The target is deoxynucleoside monophosphate kinase.

Target sequence: MSDRLIIGLAGYARSGKNEAAEALVQYGWRQAAFADKLKDFLYALDPLIPGHWGAGNLRLRKLVDSAGWDYAKVTYPEVRALLQRAGTEAGRKVLGENVWVDALFREHADAPALVITDVRFPNEARAVSEQGGVLIRVERPGTGPARDRAGRVHESEVALDGWAYDHTLVNDGSVRDLHLKLYGVADLVQLSQV

Starting nanobody, numbered sequentially along the chain: EVQLVESGGGVVQPGGSLRLSCAASGSFLRGSVLAWYRQAPGKQRELVALISTDGDIHSADSVKGRFTISRVNAKDTVYLQMNSLRPEDTALYYCYMDTDDDGDDFEYWGQGTLVTVSS

Modelled complex:
């Protein structure tokens, strides 16, 4: 159906994109992230993860099933390293920049309303627009691009600086304030589909 | 810039209690993975307790039933309630935050607060 609703959220780390998306999920929108397909890929691959501090090796799937991705990424350095290497070095560089984009849209082709929380690169922004979606930048005053412990800014933080977003939401208040702003934009998006 | 500042450490007798606080600035706690780590002299740093982004709590076996991690998002503060303290809990305790932004994660560490359990 060509009338489905797609919103892509962009912005620096800690801008509040996932908080904003919660407003739409409460309205029945499906939430997705391009990174979800990367996680699905690694889950299916089920690699052996080296233990640390005397712990034995274990399989990624068992670790994630028992403790979740957050615990796995924080407590097992190889998990974070695998996500980084598989996402960019193996995925985007070997299989093509749209590998995760195509996987996301294939999985959610039947969703009448979809919000994507991690639009970070020009190819991702173009893909949202080509699907008839709306790009929204979430800005939190006083934040800039996130830096790693060496002070370096990852390309994904700045790749969309200067992009022609359809809307910009300023996250300068409560979570409720942010939700109300996003509801207003979503209503406009729905009306524009008439 | 994100900064994490721990407080609440000190000297306490075995069986006593302490509550550690970690104040965050420059970021929301909401949407982050939060944790406490500790490092005793001559040992490697170890996880004590963690709150995932969806609220699930994980604790090291050595502290289960005695230590409780919690957060108050309105104050941008994470806590570690430590009860029934033992001499082996003596360590420098570090606050940890990982901003879970679906594409890139950024890790932040506090400077640490010392807990000494001795008679």

All structures and binding effects here are computed, not measured, and may be mistaken.

The first step is V33I/F106H. Binder Val33, in CDR1, rests on target Asp70 and Val74, while Phe106, in CDR3, lies against target Ala13, Ala146, Arg147, Asp148 and Glu157. With both substitutions, predicted association seems to hold. Ile33 keeps the same partners, and His106 trades Arg147 and Asp148 for a hydrogen bond to Glu157, perhaps an even exchange. The starting design remains the parent sequence, the best so far, on which the next step builds.

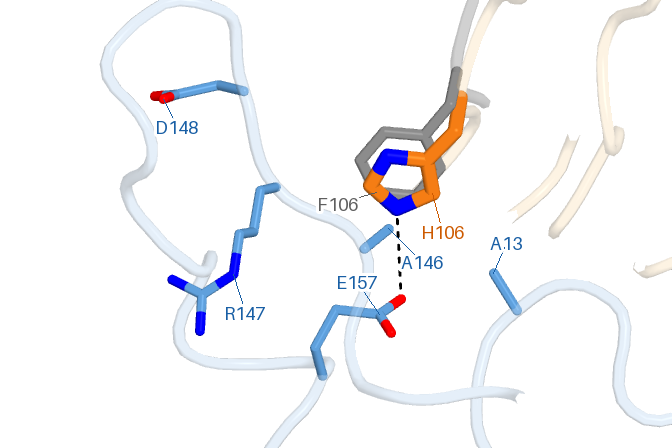
F106H, old side chain gray and new orange, with target Ala13, Ala146, Arg147, Asp148 and Glu157 in blue. These views use one predicted model apiece and draw its polar contacts as dashes; the text goes by what most predictions agree on, which may be fewer bonds.

Next is S52N/D101P/Y108S. Ser52, in CDR2, touches target Asp70, Asp101 forms salt bridges with target Lys17 and Arg120, and Tyr108 grazes the surface. Swap these in and the binder is predicted to bind much like the parent sequence, which stays. Pro101 loses the bridges but bonds through its backbone to target Lys73, and Asn52 adds hydrogen bonds to the target backbone, possibly compensating.

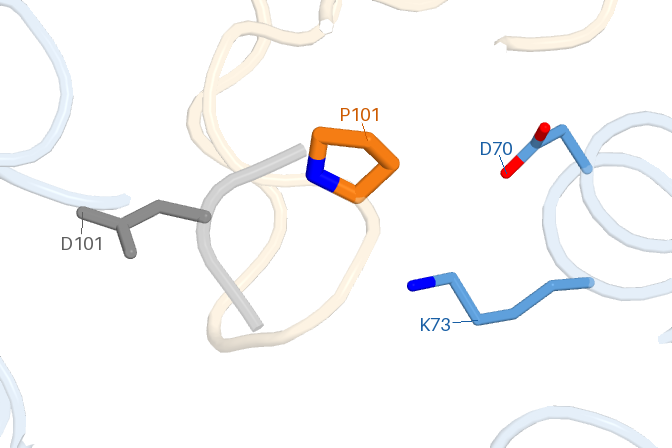
D101P near target Asp70 and Lys73, with the old binder laid onto the new pose.

D105K reverses a CDR3 charge that pairs with target Lys73 and Arg80. If you make this substitution, predicted binding goes down, so it is dropped. Lys105 rests against Arg80 with neither salt bridge, and losing that attraction is the likely cost.

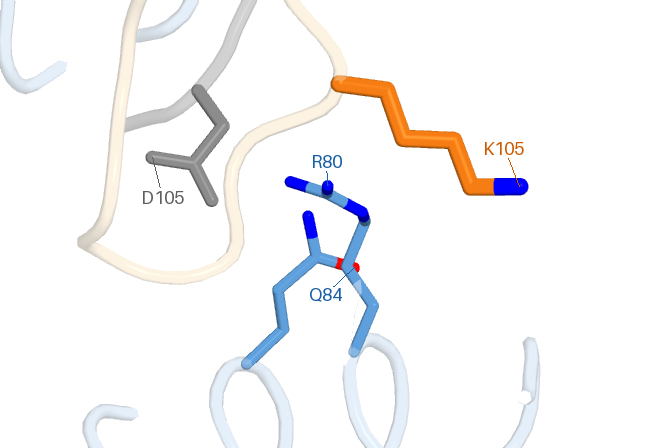
D105K near target Arg80 and Gln84, with the old binder laid onto the new pose.

G31N/G103L/D104H replaces two glycines that hardly reach the target and an aspartate that bonds to target Arg120, His154 and Ser156 but sits near the acidic Glu157. The prediction: a better binder, and the new parent sequence. Asn31 hydrogen-bonds to target Glu22, and Leu103 settles against target Leu83 and Arg120. His104 keeps the His154 and Ser156 bonds without the repulsion. Added packing and charge relief may both help, though neither is isolated. Binder Asp105 also shifts its salt bridging from target Lys73 and Arg80 to Arg149.

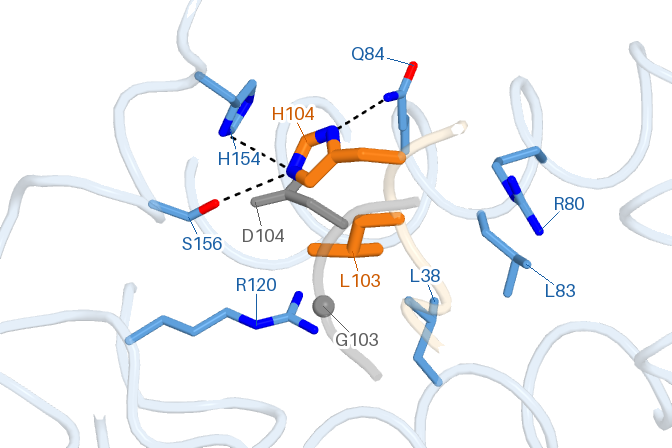
D104H and G103L among target Arg80, Leu83, Gln84, Arg120, His154 and Ser156.

In V33L/D102R, Val33 starts on target Asp70 and Val74, and Asp102 now pairs with target Lys39 and Lys73. With this pair, modelled association deteriorates sharply, and the parent sequence stands. Leu33 keeps its partners, while Arg102 bridges to target Asp118 and Glu124 instead. Binder Leu103 and His104 lose backbone hydrogen bonds, suggesting that the long arginine displaces the loop.

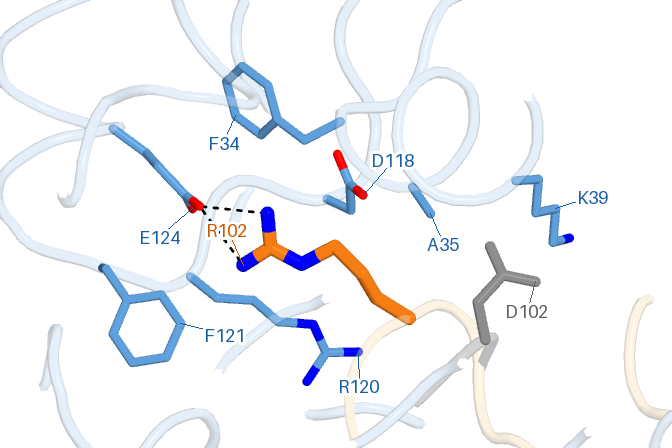
D102R among target Phe34, Ala35, Lys39, Asp118 and Glu124.

T53S/D105K alters CDR2's Thr53, hydrogen-bonded to target Asp70, and Asp105, now paired with target Arg149. Swap in both and the binder ends up stronger in the prediction, becoming the parent sequence. Ser53 keeps the Asp70 bonds, and Lys105 bonds to the backbone of target Val74. The lysine that hurt earlier may be affordable because there are no longer bridges from this position to Lys73 and Arg80 to lose, although the gain could also come from Ser53.

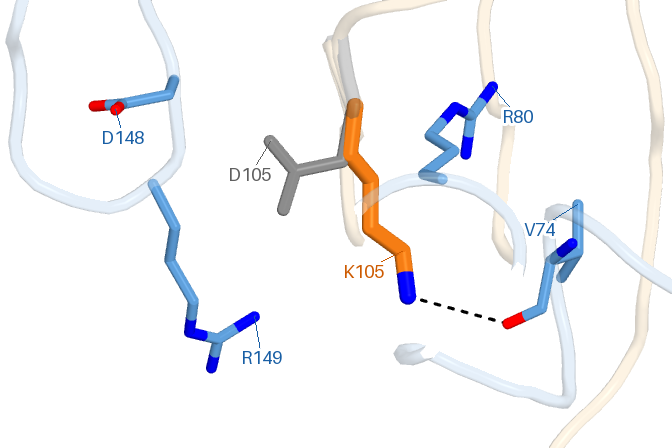
D105K with target Val74, Arg80, Asp148 and Arg149.

D100N changes a CDR3 aspartate that pairs with target Lys73 but lies close to target Asp70. If you make it, computed binding goes up, and the substitution is carried forward. Asn100 hydrogen-bonds to both residues. A neutral amide of similar size probably suits this spot because it can engage neighbouring opposite charges without repelling either.

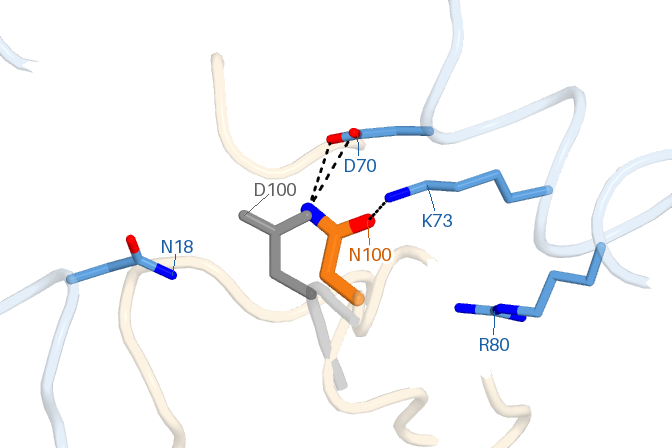
D100N with target Asn18, Asp70, Lys73 and Arg80.

N100H/L103I replaces that asparagine along with Leu103, which lies on target Leu83 and Arg120 and bonds through its backbone to Gln84. The modelled result: a worse binder, not kept. His100 only brushes Asp70 and Lys73, and Ile103 merely leans on Gln84. The bulkier ring and the isoleucine's branch near the backbone may each fit poorly.

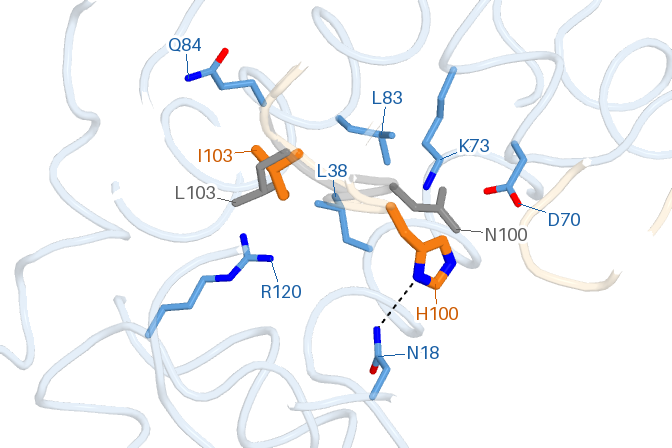
L103I and N100H among target Asp70, Lys73, Leu83, Gln84 and Arg120.

D102Y/H104D removes the aspartate between target Lys39 and Lys73 and the histidine bonded to target Arg80, Gln84 and Ser156. With these substitutions, predicted association deteriorates greatly, and both are discarded. Tyr102 lies against target Ala35, Leu38 and Leu83, while Asp104 loses the histidine's bonds and sits near target Glu157. Repulsion at 104 and bulk at 102 are both plausible causes.

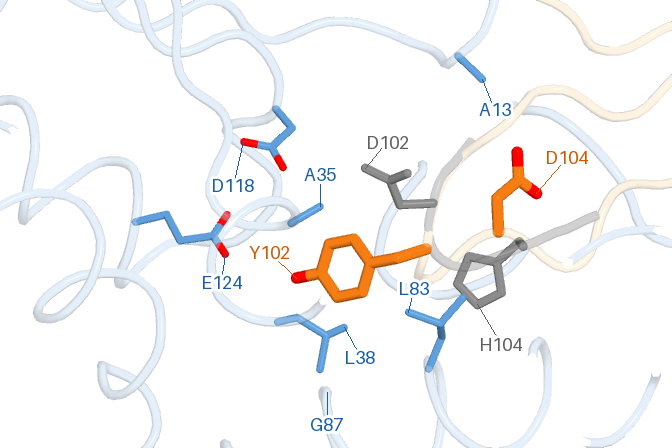
D102Y and H104D with target Ala35, Leu38, Leu83 and Asp118.

D98N/D102S neutralizes two CDR3 acids: Asp98, which touches target Val74 and pairs with Arg80, and the lysine-bound Asp102. Swap these in and the binder is expected to end up far weaker, so the parent sequence stays. Asn98 scarcely reaches its old partners, and Ser102 hydrogen-bonds to target Arg120 instead. Lost salt bridges may be responsible, but this step cannot say which.

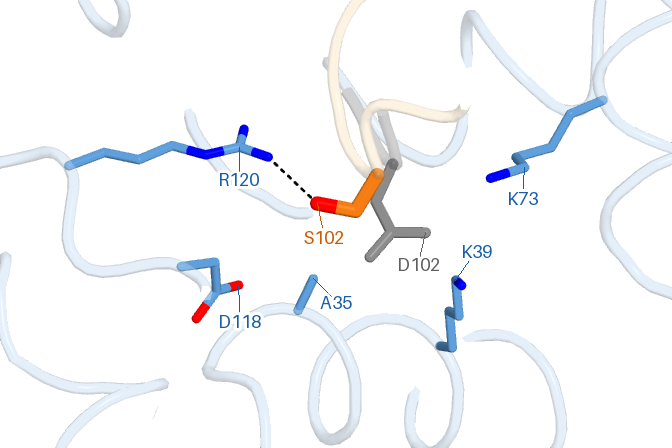
D102S among target Ala35, Lys39, Lys73, Asp118 and Arg120.

F28V shrinks a CDR1 residue that by now only skims target Glu19. If you make this change, predicted binding stays put, as does the parent sequence. Val28 has no stable contact, so the ring was probably contributing little.

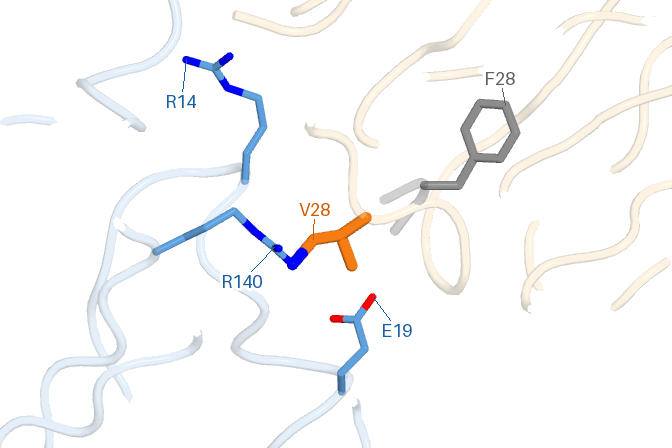
F28V near target Arg14, Glu19 and Arg140.

D102T alone replaces the aspartate that bridges to target Lys39 and Lys73 while sitting near target Asp118. The computed outcome: essentially no change in binding, and Asp102 is retained. Thr102 nestles against target Ala35, Lys39 and Leu83. Packing and reduced repulsion may offset the lost bridges, so the earlier setbacks involving this position are unlikely to reflect loss of its charge alone.

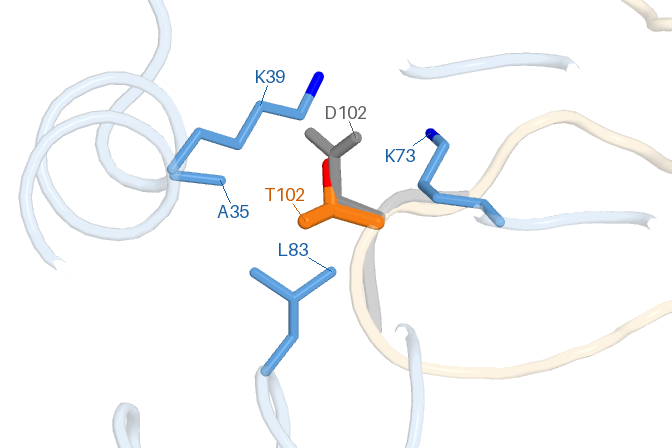
D102T with target Ala35, Lys39, Lys73 and Leu83.

F106Y/Y108Q alters Phe106, seated on the target loops around Ala13 and Ala146, and Tyr108, which now lies on target Arg14. With both, modelled association seems to hold, and neither is adopted. Tyr106 keeps most of the packing, while Gln108 hardly meets Arg14. As with histidine earlier, another aromatic ring appears to serve at 106.

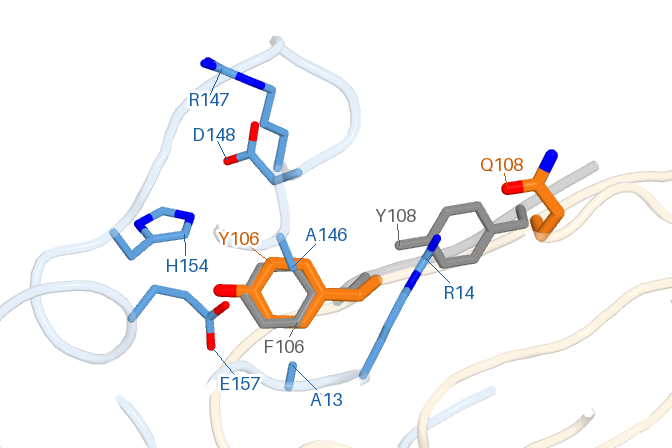
F106Y and Y108Q with target Ala13, Arg14, Ala146, Arg147, Asp148 and His154.

R30N shortens a CDR1 arginine that touches target Glu19 and Val175 and pairs with Glu22. Swap it in and predicted binding ends up about level with the parent sequence, which is kept. Asn30 hydrogen-bonds to Glu19, and binder Phe28 regains contact with target Glu19, Arg140 and Val175, perhaps making up for the salt bridge.

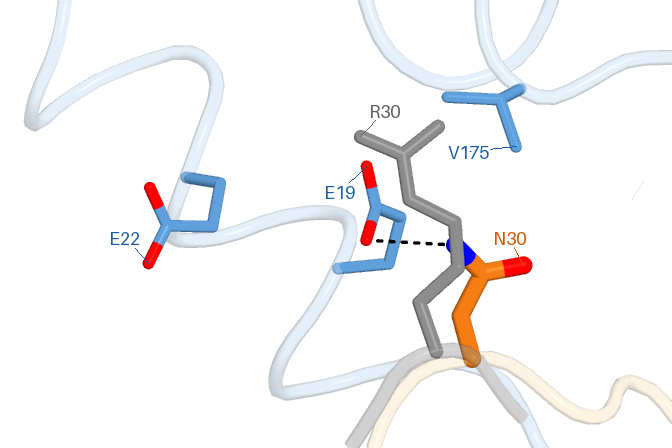
R30N with target Glu19, Glu22 and Val175.

D98S changes only the aspartate that meets target Val74 and Arg80. If you make it, expected binding goes down, and it is set aside. Ser98 barely reaches either, and binder Asn100 loses side-chain bonds to target Asp70 and Lys73. Asp98 thus seems both to supply a salt bridge and to position the neighbouring loop.

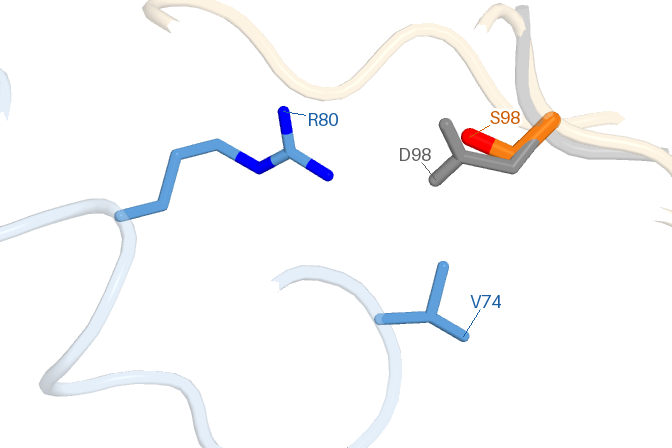
D98S beside target Val74 and Arg80.

D54L/D98N/D102N replaces CDR2's Asp54, in glancing contact with target Asp70, and the aspartates paired with target Arg80, Lys39 and Lys73. The prediction: a far worse binder, also rejected. The complex cannot be modelled reliably, so no contacts explain the drop, though it agrees with the other losses of Asp98.

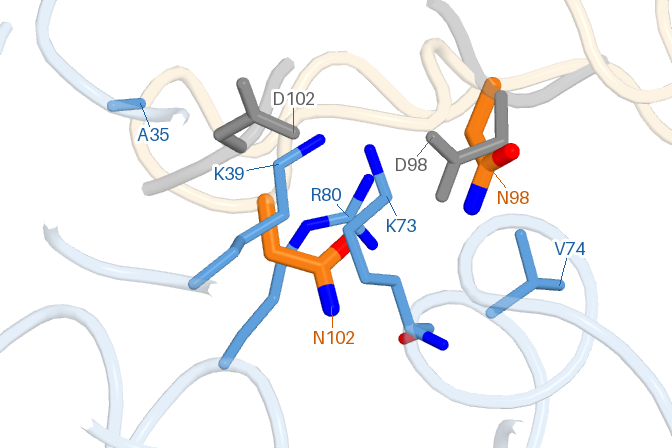
D102N and D98N laid onto the earlier design's pose, near target Lys39, Lys73, Val74 and Arg80.

L50P/S52L changes CDR2, where Leu50 covers target Tyr71 and Val74 and Ser52 touches target Asp70. With this pair, predicted association deteriorates, and the parent sequence is unchanged. Both new residues contact just Tyr71, and binder Ser53 loses its bonds to Asp70. Proline may distort the strand, or the larger leucine may push the loop away.

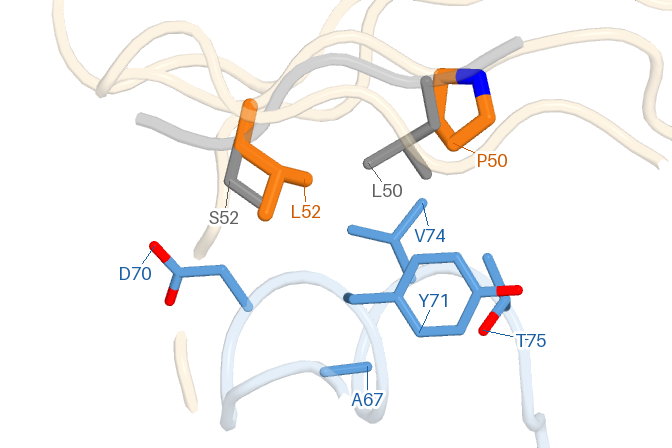
L50P and S52L with target Ala67, Asp70, Tyr71, Val74 and Thr75.

The best design overall carries G31N/T53S/D100N/G103L/D104H/D105K. It has a confidently modelled interface and is predicted to bind far better than the start.

Final sequence: EVQLVESGGGVVQPGGSLRLSCAASGSFLRNSVLAWYRQAPGKQRELVALISSDGDIHSADSVKGRFTISRVNAKDTVYLQMNSLRPEDTALYYCYMDTNDDLHKFEYWGQGTLVTVSS

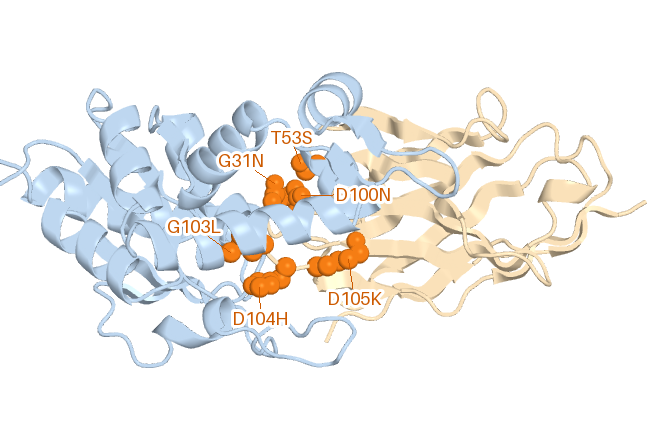
The whole final complex, target pale blue and binder pale orange, with side chains that differ from the start as orange spheres.

The predictions favor a binder whose CDR3 matches the target's closely mixed charges. That means an aspartate at 98 for target Arg80 and a small neutral amide at 100 between target Asp70 and Lys73. They also favor leucine at 103 against target Leu83 and histidine at 104 by target His154 and Ser156, though these were only changed in combinations. Position 102 accepts aspartate or threonine, 106 accepts several aromatic rings, and lysine at 105 appears to depend on its neighbours. In CDR2, the favored arrangement is leucine at 50 over target Tyr71 and Val74, with small polar residues at 52 and 53 beside target Asp70. CDR1 positions 28 and 30 are more forgiving.

The predictions argue against removing the acid at 98 and, less certainly, against bulky residues at 100 or 102, isoleucine at 103, an acid at 104, and CDR2 substitutions that loosen the hold on target Asp70.